Student: The target is a DUF7660 domain-containing protein from Roseimicrobium sp. ORNL1, possibly one domain of it. Its sequence is: MSFYEMAERVDSKESFLDFVQALAADAAAADEEPEITADGKLNLSPGGWENGSIAAFLGAMSTWSSANSGITGEPMVSEQASWRAFAEILHSGKFYE
The binder is an antibody Fv, with a heavy chain (HC) and a light chain (LC). The starting design is: VH: EVQLVQSGAEVKKPGASVKVSCKASGYTFTHHKIHWVRQAPGQGLEWMGRIRPKSGTTNYAQKFQGRVTMTRDTSISTAYMELSRLRSDDTAVYYCARELLAYWGQGTLVTVSS VL: QSVLTQPPSVSEAPRQRVTISCSGSSSIFDKLLIHWYQQLPGKAPKLLIYYHNKRAAGVSDRFSGSKSGTSASLAISGLQSEDEADYYCAASDESGRYMVFGGGTKLTVL

Predicted complex (target, then binder):
Amino acid sequence: MSFYEMAERVDSKESFLDFVQALAADAAAADEEPEITADGKLNLSPGGWENGSIAAFLGAMSTWSSANSGITGEPMVSEQASWRAFAEILHSGKFYE
Amino acid sequence: EVQLVQSGAEVKKPGASVKVSCKASGYTFTHHKIHWVRQAPGQGLEWMGRIRPKSGTTNYAQKFQGRVTMTRDTSISTAYMELSRLRSDDTAVYYCARELLAYWGQGTLVTVSS
Amino acid sequence: QSVLTQPPSVSEAPRQRVTISCSGSSSIFDKLLIHWYQQLPGKAPKLLIYYHNKRAAGVSDRFSGSKSGTSASLAISGLQSEDEADYYCAASDESGRYMVFGGGTKLTVL
């Protein structure tokens, strides 16, 4: 199950905390990827993590959650606070540059 | 309105290189990834890779690794794809496309013939 | 050989419903996001559906997408002659580091 699908299924404090734990484990696994891939190329986004520092991660979350979709023009995040919205924002710190 | 305008058709001989340009307008160029996709005559779509214009970082499909180079010039909102050591089976229409391929350029026919 | 398998062609009568399948390995479908593109003859492709089931801007609600197990489907209801095109599924990760297309399906409206 992708993190996109996991975030969409978040509907409680418990499922949100499970999501955070899964995301943390994924970041830890990404830290163990080699800096040079088997084909000799620099591994610039290990594990698909586009943001390699805490500052970049938090900045991506902030910028993404303030934006409109480049596909639909609609806001990326609902105005209504929810555990699912929080999961979506956290996930954006991984994939958004 | 978002537009991606590509350079014109090219005819090349085997062993040469080609560099296709893709000029973006109607949005902030550095905020969205640019992908390159090709389509040989009568064939399906084939993803070649993508570039992040802000950092210049790239990811290439394994098939093209070592032959493709994707670059950009942020001062003129233009992305480039260069394919080297051309073969006849590289004859295709080459497209640039933005973010999840929601917006596509018009395509650039590259013909490789001896 | 495409990692994503589509039927080479499908056909159906006007005003009817058709589905186009896209299948792959469980390792691909468990991690990747599915998108659908329409290509009219002589035109660049057009995004219809992204992230399994979300419609792109301006796409009719006659088009819908779904994913289940190792298969995804594009459904087109109320078929019109203008729907005759090639349809491609694609899979990508959330970051866009990887993308692959299916072989395409030619839709004929009889």
What does the site look like?

Tutor: Residues are counted straight along each chain. All the structures and binding effects we discuss are computed predictions; none has been measured. The site mixes acidic residues (E5, E8, E50, E97) with greasy or aromatic ones (F3, Y4, L44, I71, F95), plus exposed loop backbone around G48 and G70. In the starting model, HC R52 forms salt bridges with target E50 and E97, while LC K54 pairs with E8 and LC K67 with E5. LC L33 and Y51 pack on Y4, and HC L100 and LC Y50 pack on I71. LC E94 and S95 hydrogen-bond to the backbone of F3 and G48.

Student: Round one makes a single mutation, LC E94D. What is E94 doing beforehand?

Tutor: It sits in CDR-L3, packs on target H91 and F95, and its side chain hydrogen-bonds to the backbone of F3. With D94 the predicted effect is neutral, so the best design so far stays as it is. D94 keeps the F3 bond and adds bonds to the backbone of Y4 and to H91, but LC S95 loses its bond to E50. Aspartate keeps the acid on a shorter side chain, which probably explains why so much survives.

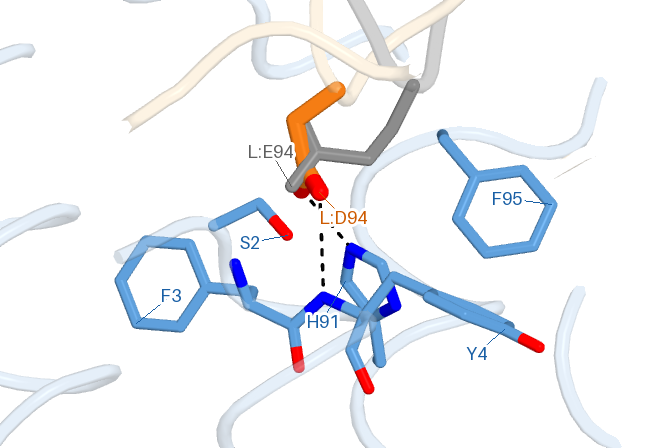
LC E94D near target S2, F3, Y4, H91 and F95, with the old side chain gray, the new one orange and the target's residues blue. In every panel, a dashed line is a polar contact in that particular model; the discussion ignores those that don't recur across predictions.

Student: Round two combines HC R52H, HC Y103T and LC E94L. What is at stake?

Tutor: R52, in CDR-H2, holds the salt bridges to E50 and E97. Y103, in CDR-H3, only grazes G70, and E94 has the contacts we just covered. The trio ranks lower than the best design so far, which is kept. The model doesn't place the new side chains reliably, so no new contacts can be read. Losing charge at HC 52 and LC 94 may contribute, but the three mutations can't be separated.

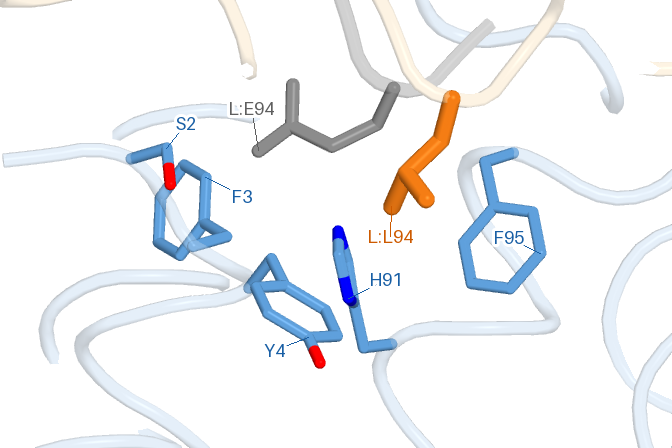
LC E94L near target S2, F3, Y4, H91 and F95.

Student: Round three changes R52 differently: HC R52F, with HC T58I and LC R97L.

Tutor: R52 has the same two acidic partners. T58, also in CDR-H2, has no lasting contact with the target, and R97, in CDR-L3, packs on G48. This set also ranks lower, and the best design so far doesn't change. Again the new side chains have no dependable placement. Two arginines become greasy beside an acidic surface, a plausible cost, though the blame can't be divided.

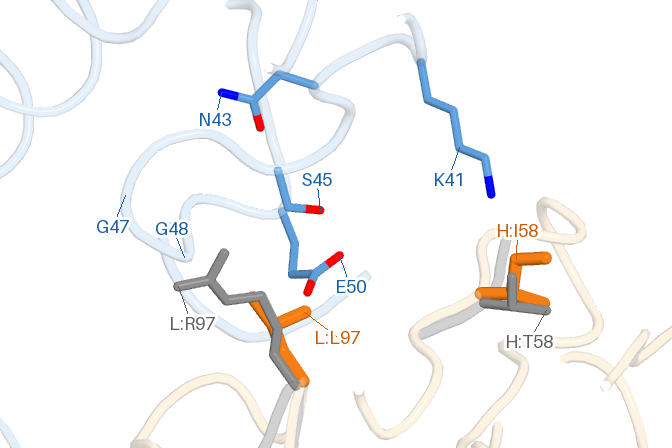
HC T58I and LC R97L near target K41, N43, S45, G47, G48 and E50.

Student: Round four is a single mutation, LC S95H. Does S95 matter?

Tutor: In the model, this small CDR-L3 residue hydrogen-bonds to the backbone of G48 and to the side chain of E50, and packs on E50. With histidine there, the predicted effect is strongly negative, and the mutation is dropped. The pose is too uncertain to show what replaces those contacts. Histidine is much larger than serine, so crowding is a reasonable guess.

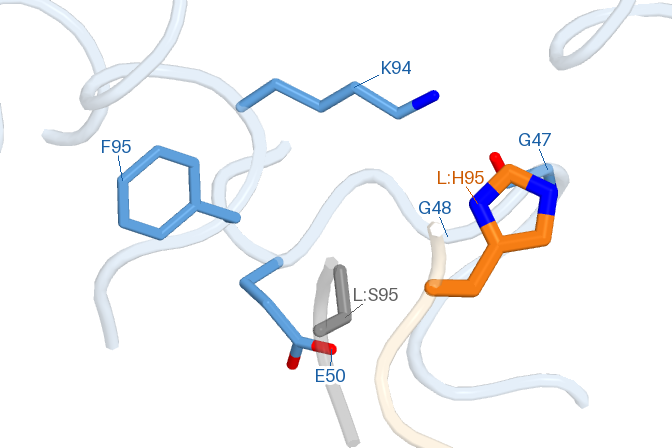
LC S95H near target G47, G48, E50, K94 and F95.

Student: Round five tries HC Y103H alone. Y103 only grazes G70, doesn't it?

Tutor: Yes, it's a light touch at the edge of CDR-H3. The mutation ranks level with the best design so far, which stays in place. H103 grazes G70 just as tyrosine does, and although LC S95 loses its bond to E50, the prediction hardly moves. A position with so little contact probably has little to lose.

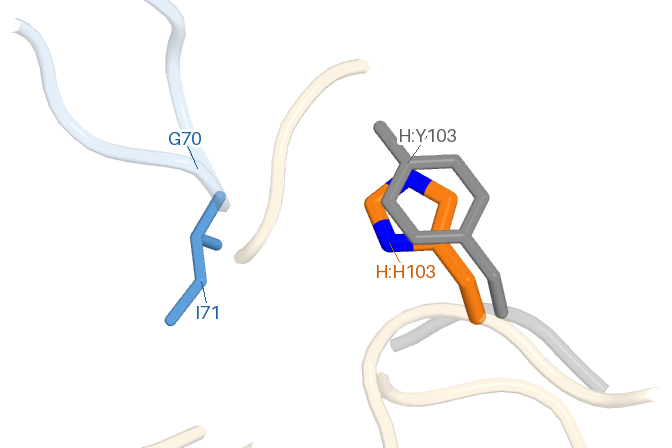
HC Y103H near target G70 and I71.

Student: Round six has three mutations: HC K33M, LC D30N and LC K54I.

Tutor: K33, in CDR-H1, barely reaches F95. D30, in CDR-L1, shares a backbone-to-backbone hydrogen bond with M1. K54, in CDR-L2, bonds to Y4 and forms a salt bridge with E8. Together the changes rank far lower, and none is carried forward. No new contacts can be read with confidence. All three remove a charge, and isoleucine can't pair with E8 as lysine does, but the set doesn't show which change costs most.

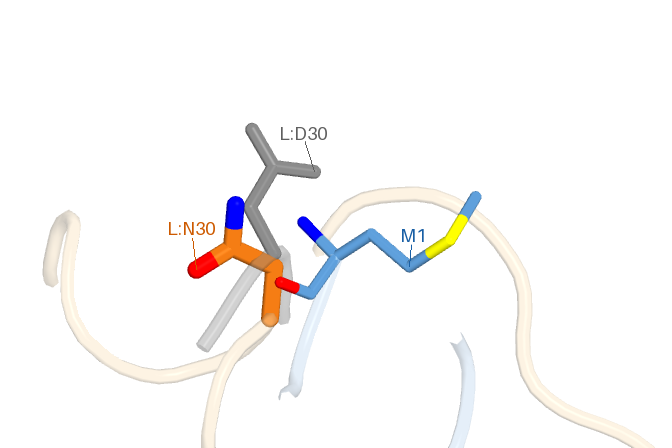
LC D30N near target M1.

Student: Round seven is HC T58R, LC E94I and LC S95W. Could a new arginine help near those acids?

Tutor: T58 has no steady contact to begin with, whereas E94 and S95 supply the bonds to F3, G48 and E50. The predicted effect is strongly negative, so the best design so far is unchanged. The new side chains have no reliable pose, and any benefit from R58 can't be isolated. Tryptophan is far bulkier than serine, so crowding at LC 95 is again possible.

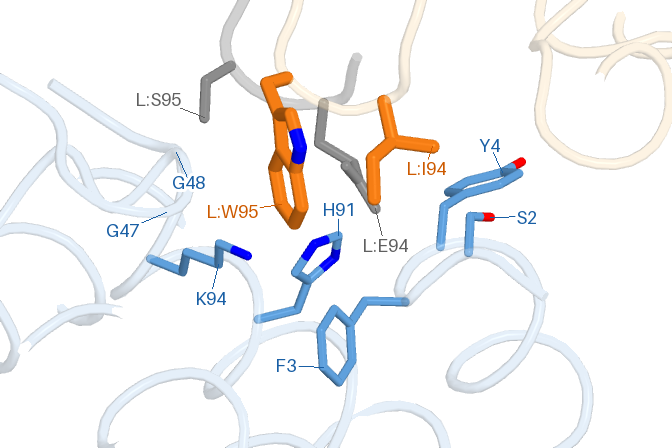
LC E94I and S95W near target S2, F3, Y4, G47, G48, H91 and K94.

Student: Round eight is LC H52N. What does H52 touch?

Tutor: Only the edge of E5, from CDR-L2. With asparagine the predicted effect is positive, and this becomes the best design so far. N52 hydrogen-bonds to E5 and LC L33 now packs on E5, while HC T57 loses its packing on L44. A compact polar side chain seems to suit this acidic neighbor, and since the mutation is made alone, the gain belongs to it.

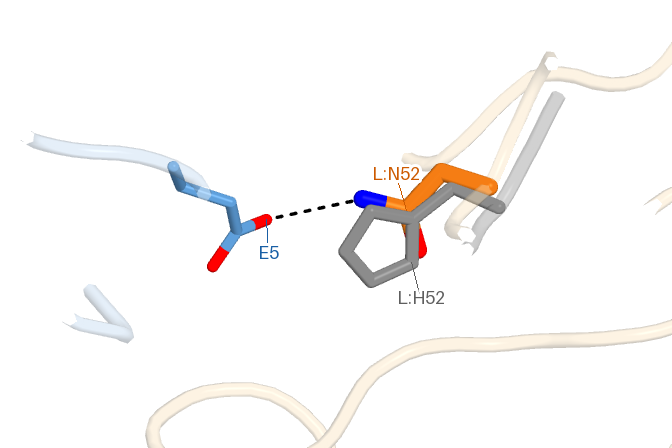
LC H52N near target E5.

Student: Building on N52, round nine adds HC A102F, LC K31H and LC A56V. Is this about I71?

Tutor: Partly. HC A102 and LC A56 both lie lightly against I71, while LC K31 grazes S2. The predicted effect is neutral, and the N52 design remains the best so far. F102 does pack on I71, but V56 and H31 still make only slight contact. LC S95 gains packing on F95, while HC Y103 loses a hydrogen bond to the backbone of G70. Perhaps the gains and losses offset each other.

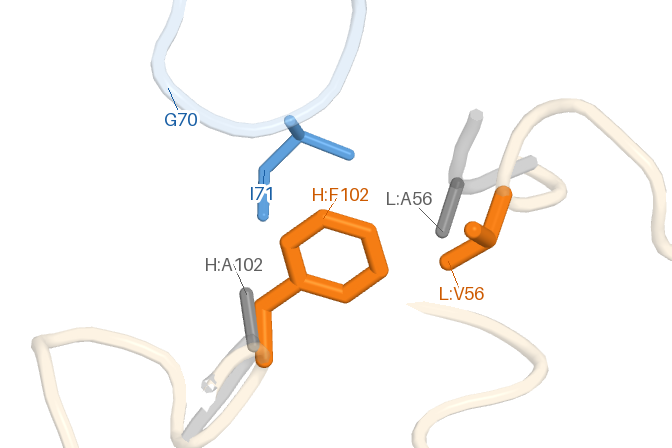
HC A102F and LC A56V near target G70 and I71.

Student: Round ten tries HC H32N, LC A56P and LC S92Q.

Tutor: HC H32 grazes G70, LC A56 grazes I71, and LC S92 has no steady contact. The combination ranks higher and becomes the best design so far. P56 packs on I71, while N32 and Q92 make no steady contacts. Nearby, HC H31 packs on T63 and forms a backbone hydrogen bond to Y96, and HC K33 forms a salt bridge with E50. Some contacts go, including the bond from HC R98 to the backbone of G70. The extra packing and charge pairing may help, but the credit is shared by all three mutations.

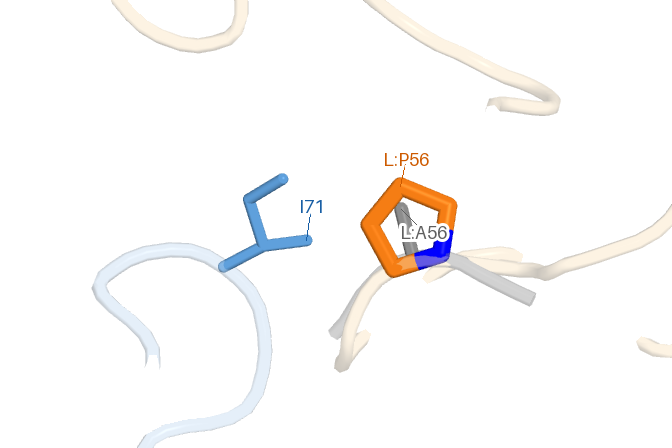
LC A56P near target I71.

Student: Round eleven is HC T30F, HC S55K and LC E94P. Has E94's role changed in the new background?

Tutor: Yes. It now packs on S2 and F3, bonds to the backbone of F3 and forms a salt bridge with target K94. HC S55 bonds to E97 through both backbone and side chain, and HC T30 grazes E97. The trio ranks far lower and is set aside. K55 reaches the backbone of E50 and packs on E97, but P94 and F30 have no steady contact, and the HC H31 and K33 contacts from round ten disappear. Proline can't replace the lost acid, though the other two mutations may also contribute.

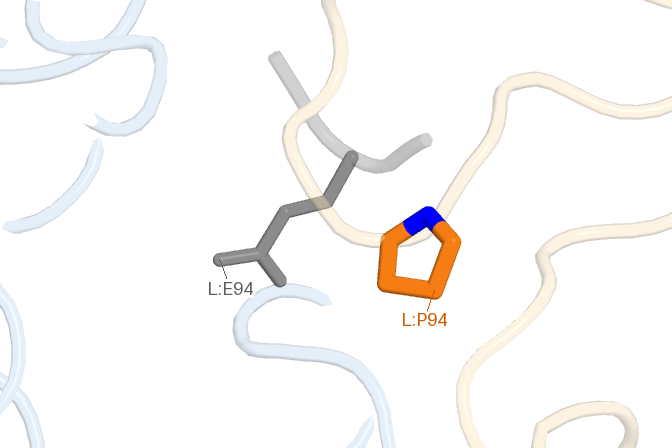
LC E94P, with the old binder laid onto the new pose and no target residue close enough to be drawn.

Student: Round twelve isolates LC R97N.

Tutor: R97 bonds to S45, both backbone and side chain, and packs on G48 and E50. Replacing it has a strongly negative predicted effect, so R97 stays. N97 finds a hydrogen bond to E50 but loses the S45 and G48 contacts, and the HC H31 and K33 contacts vanish too. Asparagine is shorter and uncharged, so it probably can't cover the same ground.

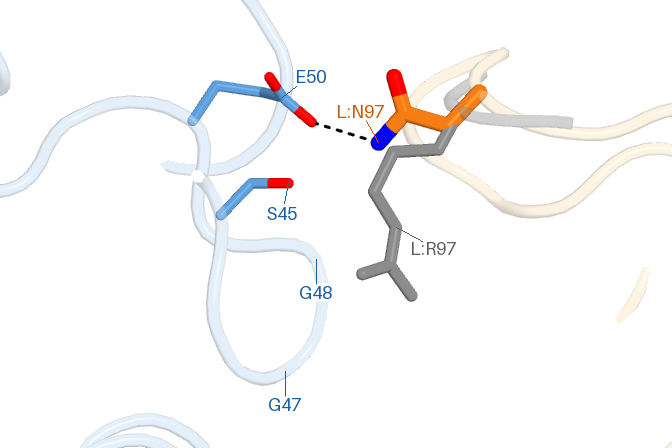
LC R97N near target S45, G47, G48 and E50.

Student: Round thirteen is HC E99D. It looks like a small change.

Tutor: It is: the acid stays and the side chain gets shorter. E99, in CDR-H3, has no steady contact with the target. The predicted effect is neutral, and the best design so far keeps E99. D99 has no steady contact either, which fits the flat result.

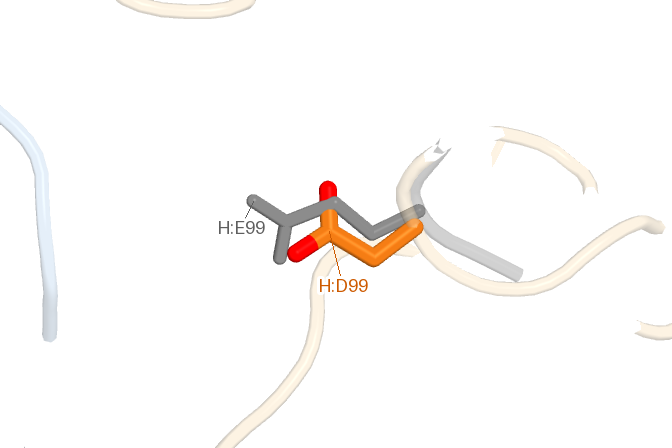
HC E99D, with no target residue close enough to be drawn.

Student: Round fourteen returns to LC E94D, now with HC R98K and LC I28N.

Tutor: E94 still has its S2, F3 and K94 contacts. HC R98 grazes G70, and LC I28 has no steady contact. The combination ranks far higher and becomes the best design so far. D94 gives up the salt bridge with K94 but bonds to the backbone of F3 and Y4 and to H91. K98 and N28 make no steady contacts. Elsewhere, HC K33 pairs with E97 and HC E99 bonds to the backbone of G70. D94's polar contacts may help, but E94D alone was neutral in the starting design, so the gain can't be pinned on it.

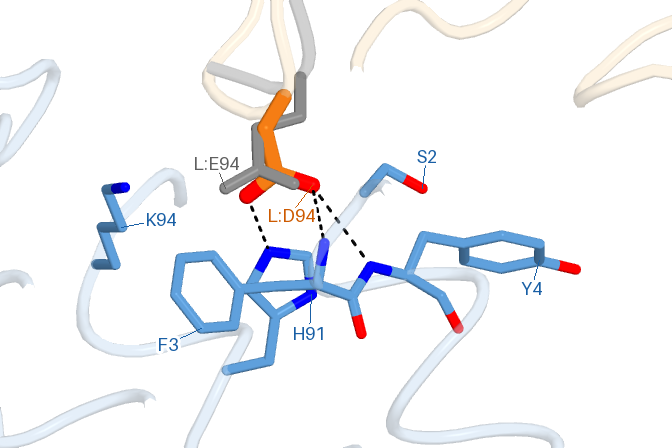
LC E94D near target S2, F3, Y4, H91 and K94.

Student: Round fifteen puts an aromatic in CDR-H1: HC N32Y.

Tutor: N32 only grazes Y96 and E97. Even so, tyrosine ranks far lower, and N32 is kept. Y32 touches N68 and Y96 just as lightly, while HC H31 loses T63 and Y96, and HC K33 loses its salt bridge with E97. The larger ring may disturb its neighbors more than it helps.

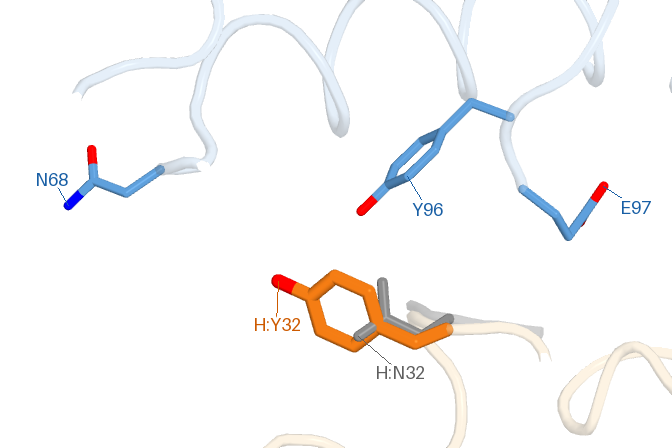
HC N32Y near target N68, Y96 and E97.

Student: Round sixteen is LC S95D. It's smaller than histidine or tryptophan, so does it fit?

Tutor: S95 currently packs on G48 and bonds to its backbone. Aspartate ranks lower, though not by as much as histidine did, and S95 remains. D95 still packs on G48 but loses the hydrogen bond, and HC K33 loses its salt bridge with E97. Size is less of an issue here; a negative charge near target E50 may be unwelcome.

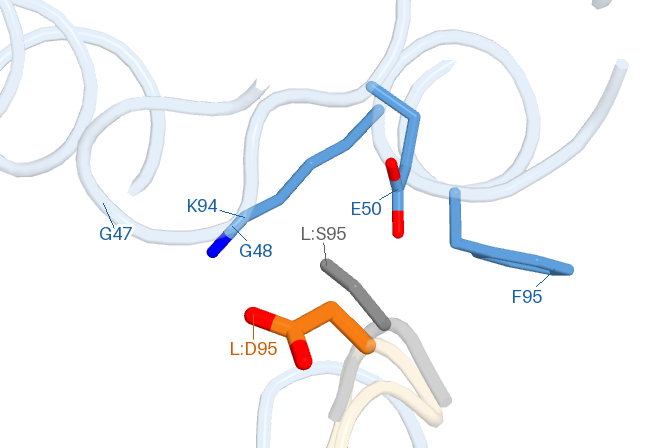
LC S95D near target G47, G48, E50, K94 and F95.

Student: Round seventeen is HC R50H, HC A102I and LC K31E.

Tutor: HC R50 forms a salt bridge with target E50, HC A102 packs on I71, and LC K31 grazes M1 and S2. The predicted effect is strongly negative, and the best design so far stands. I102 still packs on I71 and E31 still grazes M1 and S2, but H50 has no steady contact. The lost salt bridge is a likely contributor, though the mutations come together.

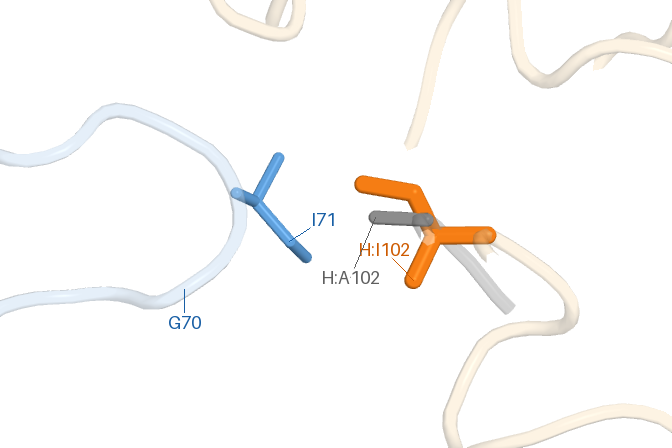
HC A102I near target G70 and I71.

Student: So which design finishes on top?

Tutor: The one from round fourteen, which ranks far higher than the start and has a confidently predicted interface. It carries HC H32N and R98K, and LC I28N, H52N, A56P, S92Q and E94D. The final design is: VH: EVQLVQSGAEVKKPGASVKVSCKASGYTFTHNKIHWVRQAPGQGLEWMGRIRPKSGTTNYAQKFQGRVTMTRDTSISTAYMELSRLRSDDTAVYYCAKELLAYWGQGTLVTVSS VL: QSVLTQPPSVSEAPRQRVTISCSGSSSNFDKLLIHWYQQLPGKAPKLLIYYNNKRPAGVSDRFSGSKSGTSASLAISGLQSEDEADYYCAAQDDSGRYMVFGGGTKLTVL

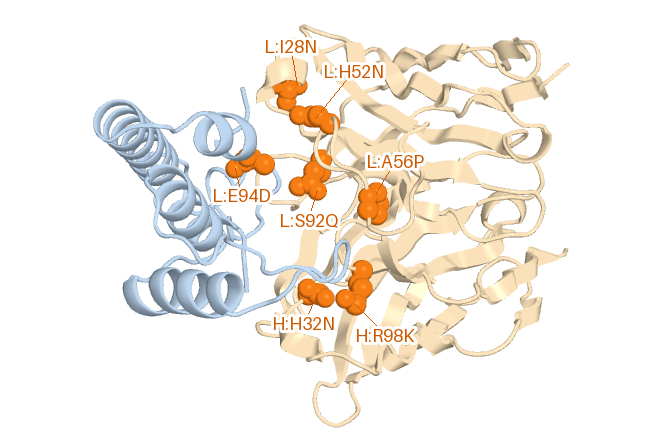
The whole final complex, with the target pale blue, the binder pale orange and the side chains that differ from the start shown as orange spheres.

Student: What does this target want from a binder?

Tutor: The predictions favor positive charge facing its acids. In the final model, HC R50 and R52 pair with E50, HC R52 and K33 with E97, LC K54 with E8, and LC K67 with E5. Every set that removed the charge at HC 33, 50 or 52, or at LC 54, ranked lower, though always alongside other mutations. LC R97 has firmer support, because R97N alone ranked far lower.

LC 95 favors a small, uncharged serine: histidine and aspartate each ranked lower alone, and tryptophan did so in a set. LC 94 favors an acid. Aspartate was neutral alone and later part of a large gain, while leucine, isoleucine and proline appeared only in sets that ranked lower. At LC 52, asparagine beside E5 is the clearest single improvement.

I71 offers a greasy surface for HC L100 and A102 and LC Y50 and P56, but more bulk there isn't reliably better: A102F came in a neutral set and A102I in a poor one. At HC 32, asparagine is favored over tyrosine, even though it barely touches the target. HC 99 and 103 look more forgiving, since E99D and Y103H were each neutral in the backgrounds tried.

So keep the positive charges near the acids, keep LC 95 small, keep an acid at LC 94, and be wary of adding bulk just because a position seems to have room.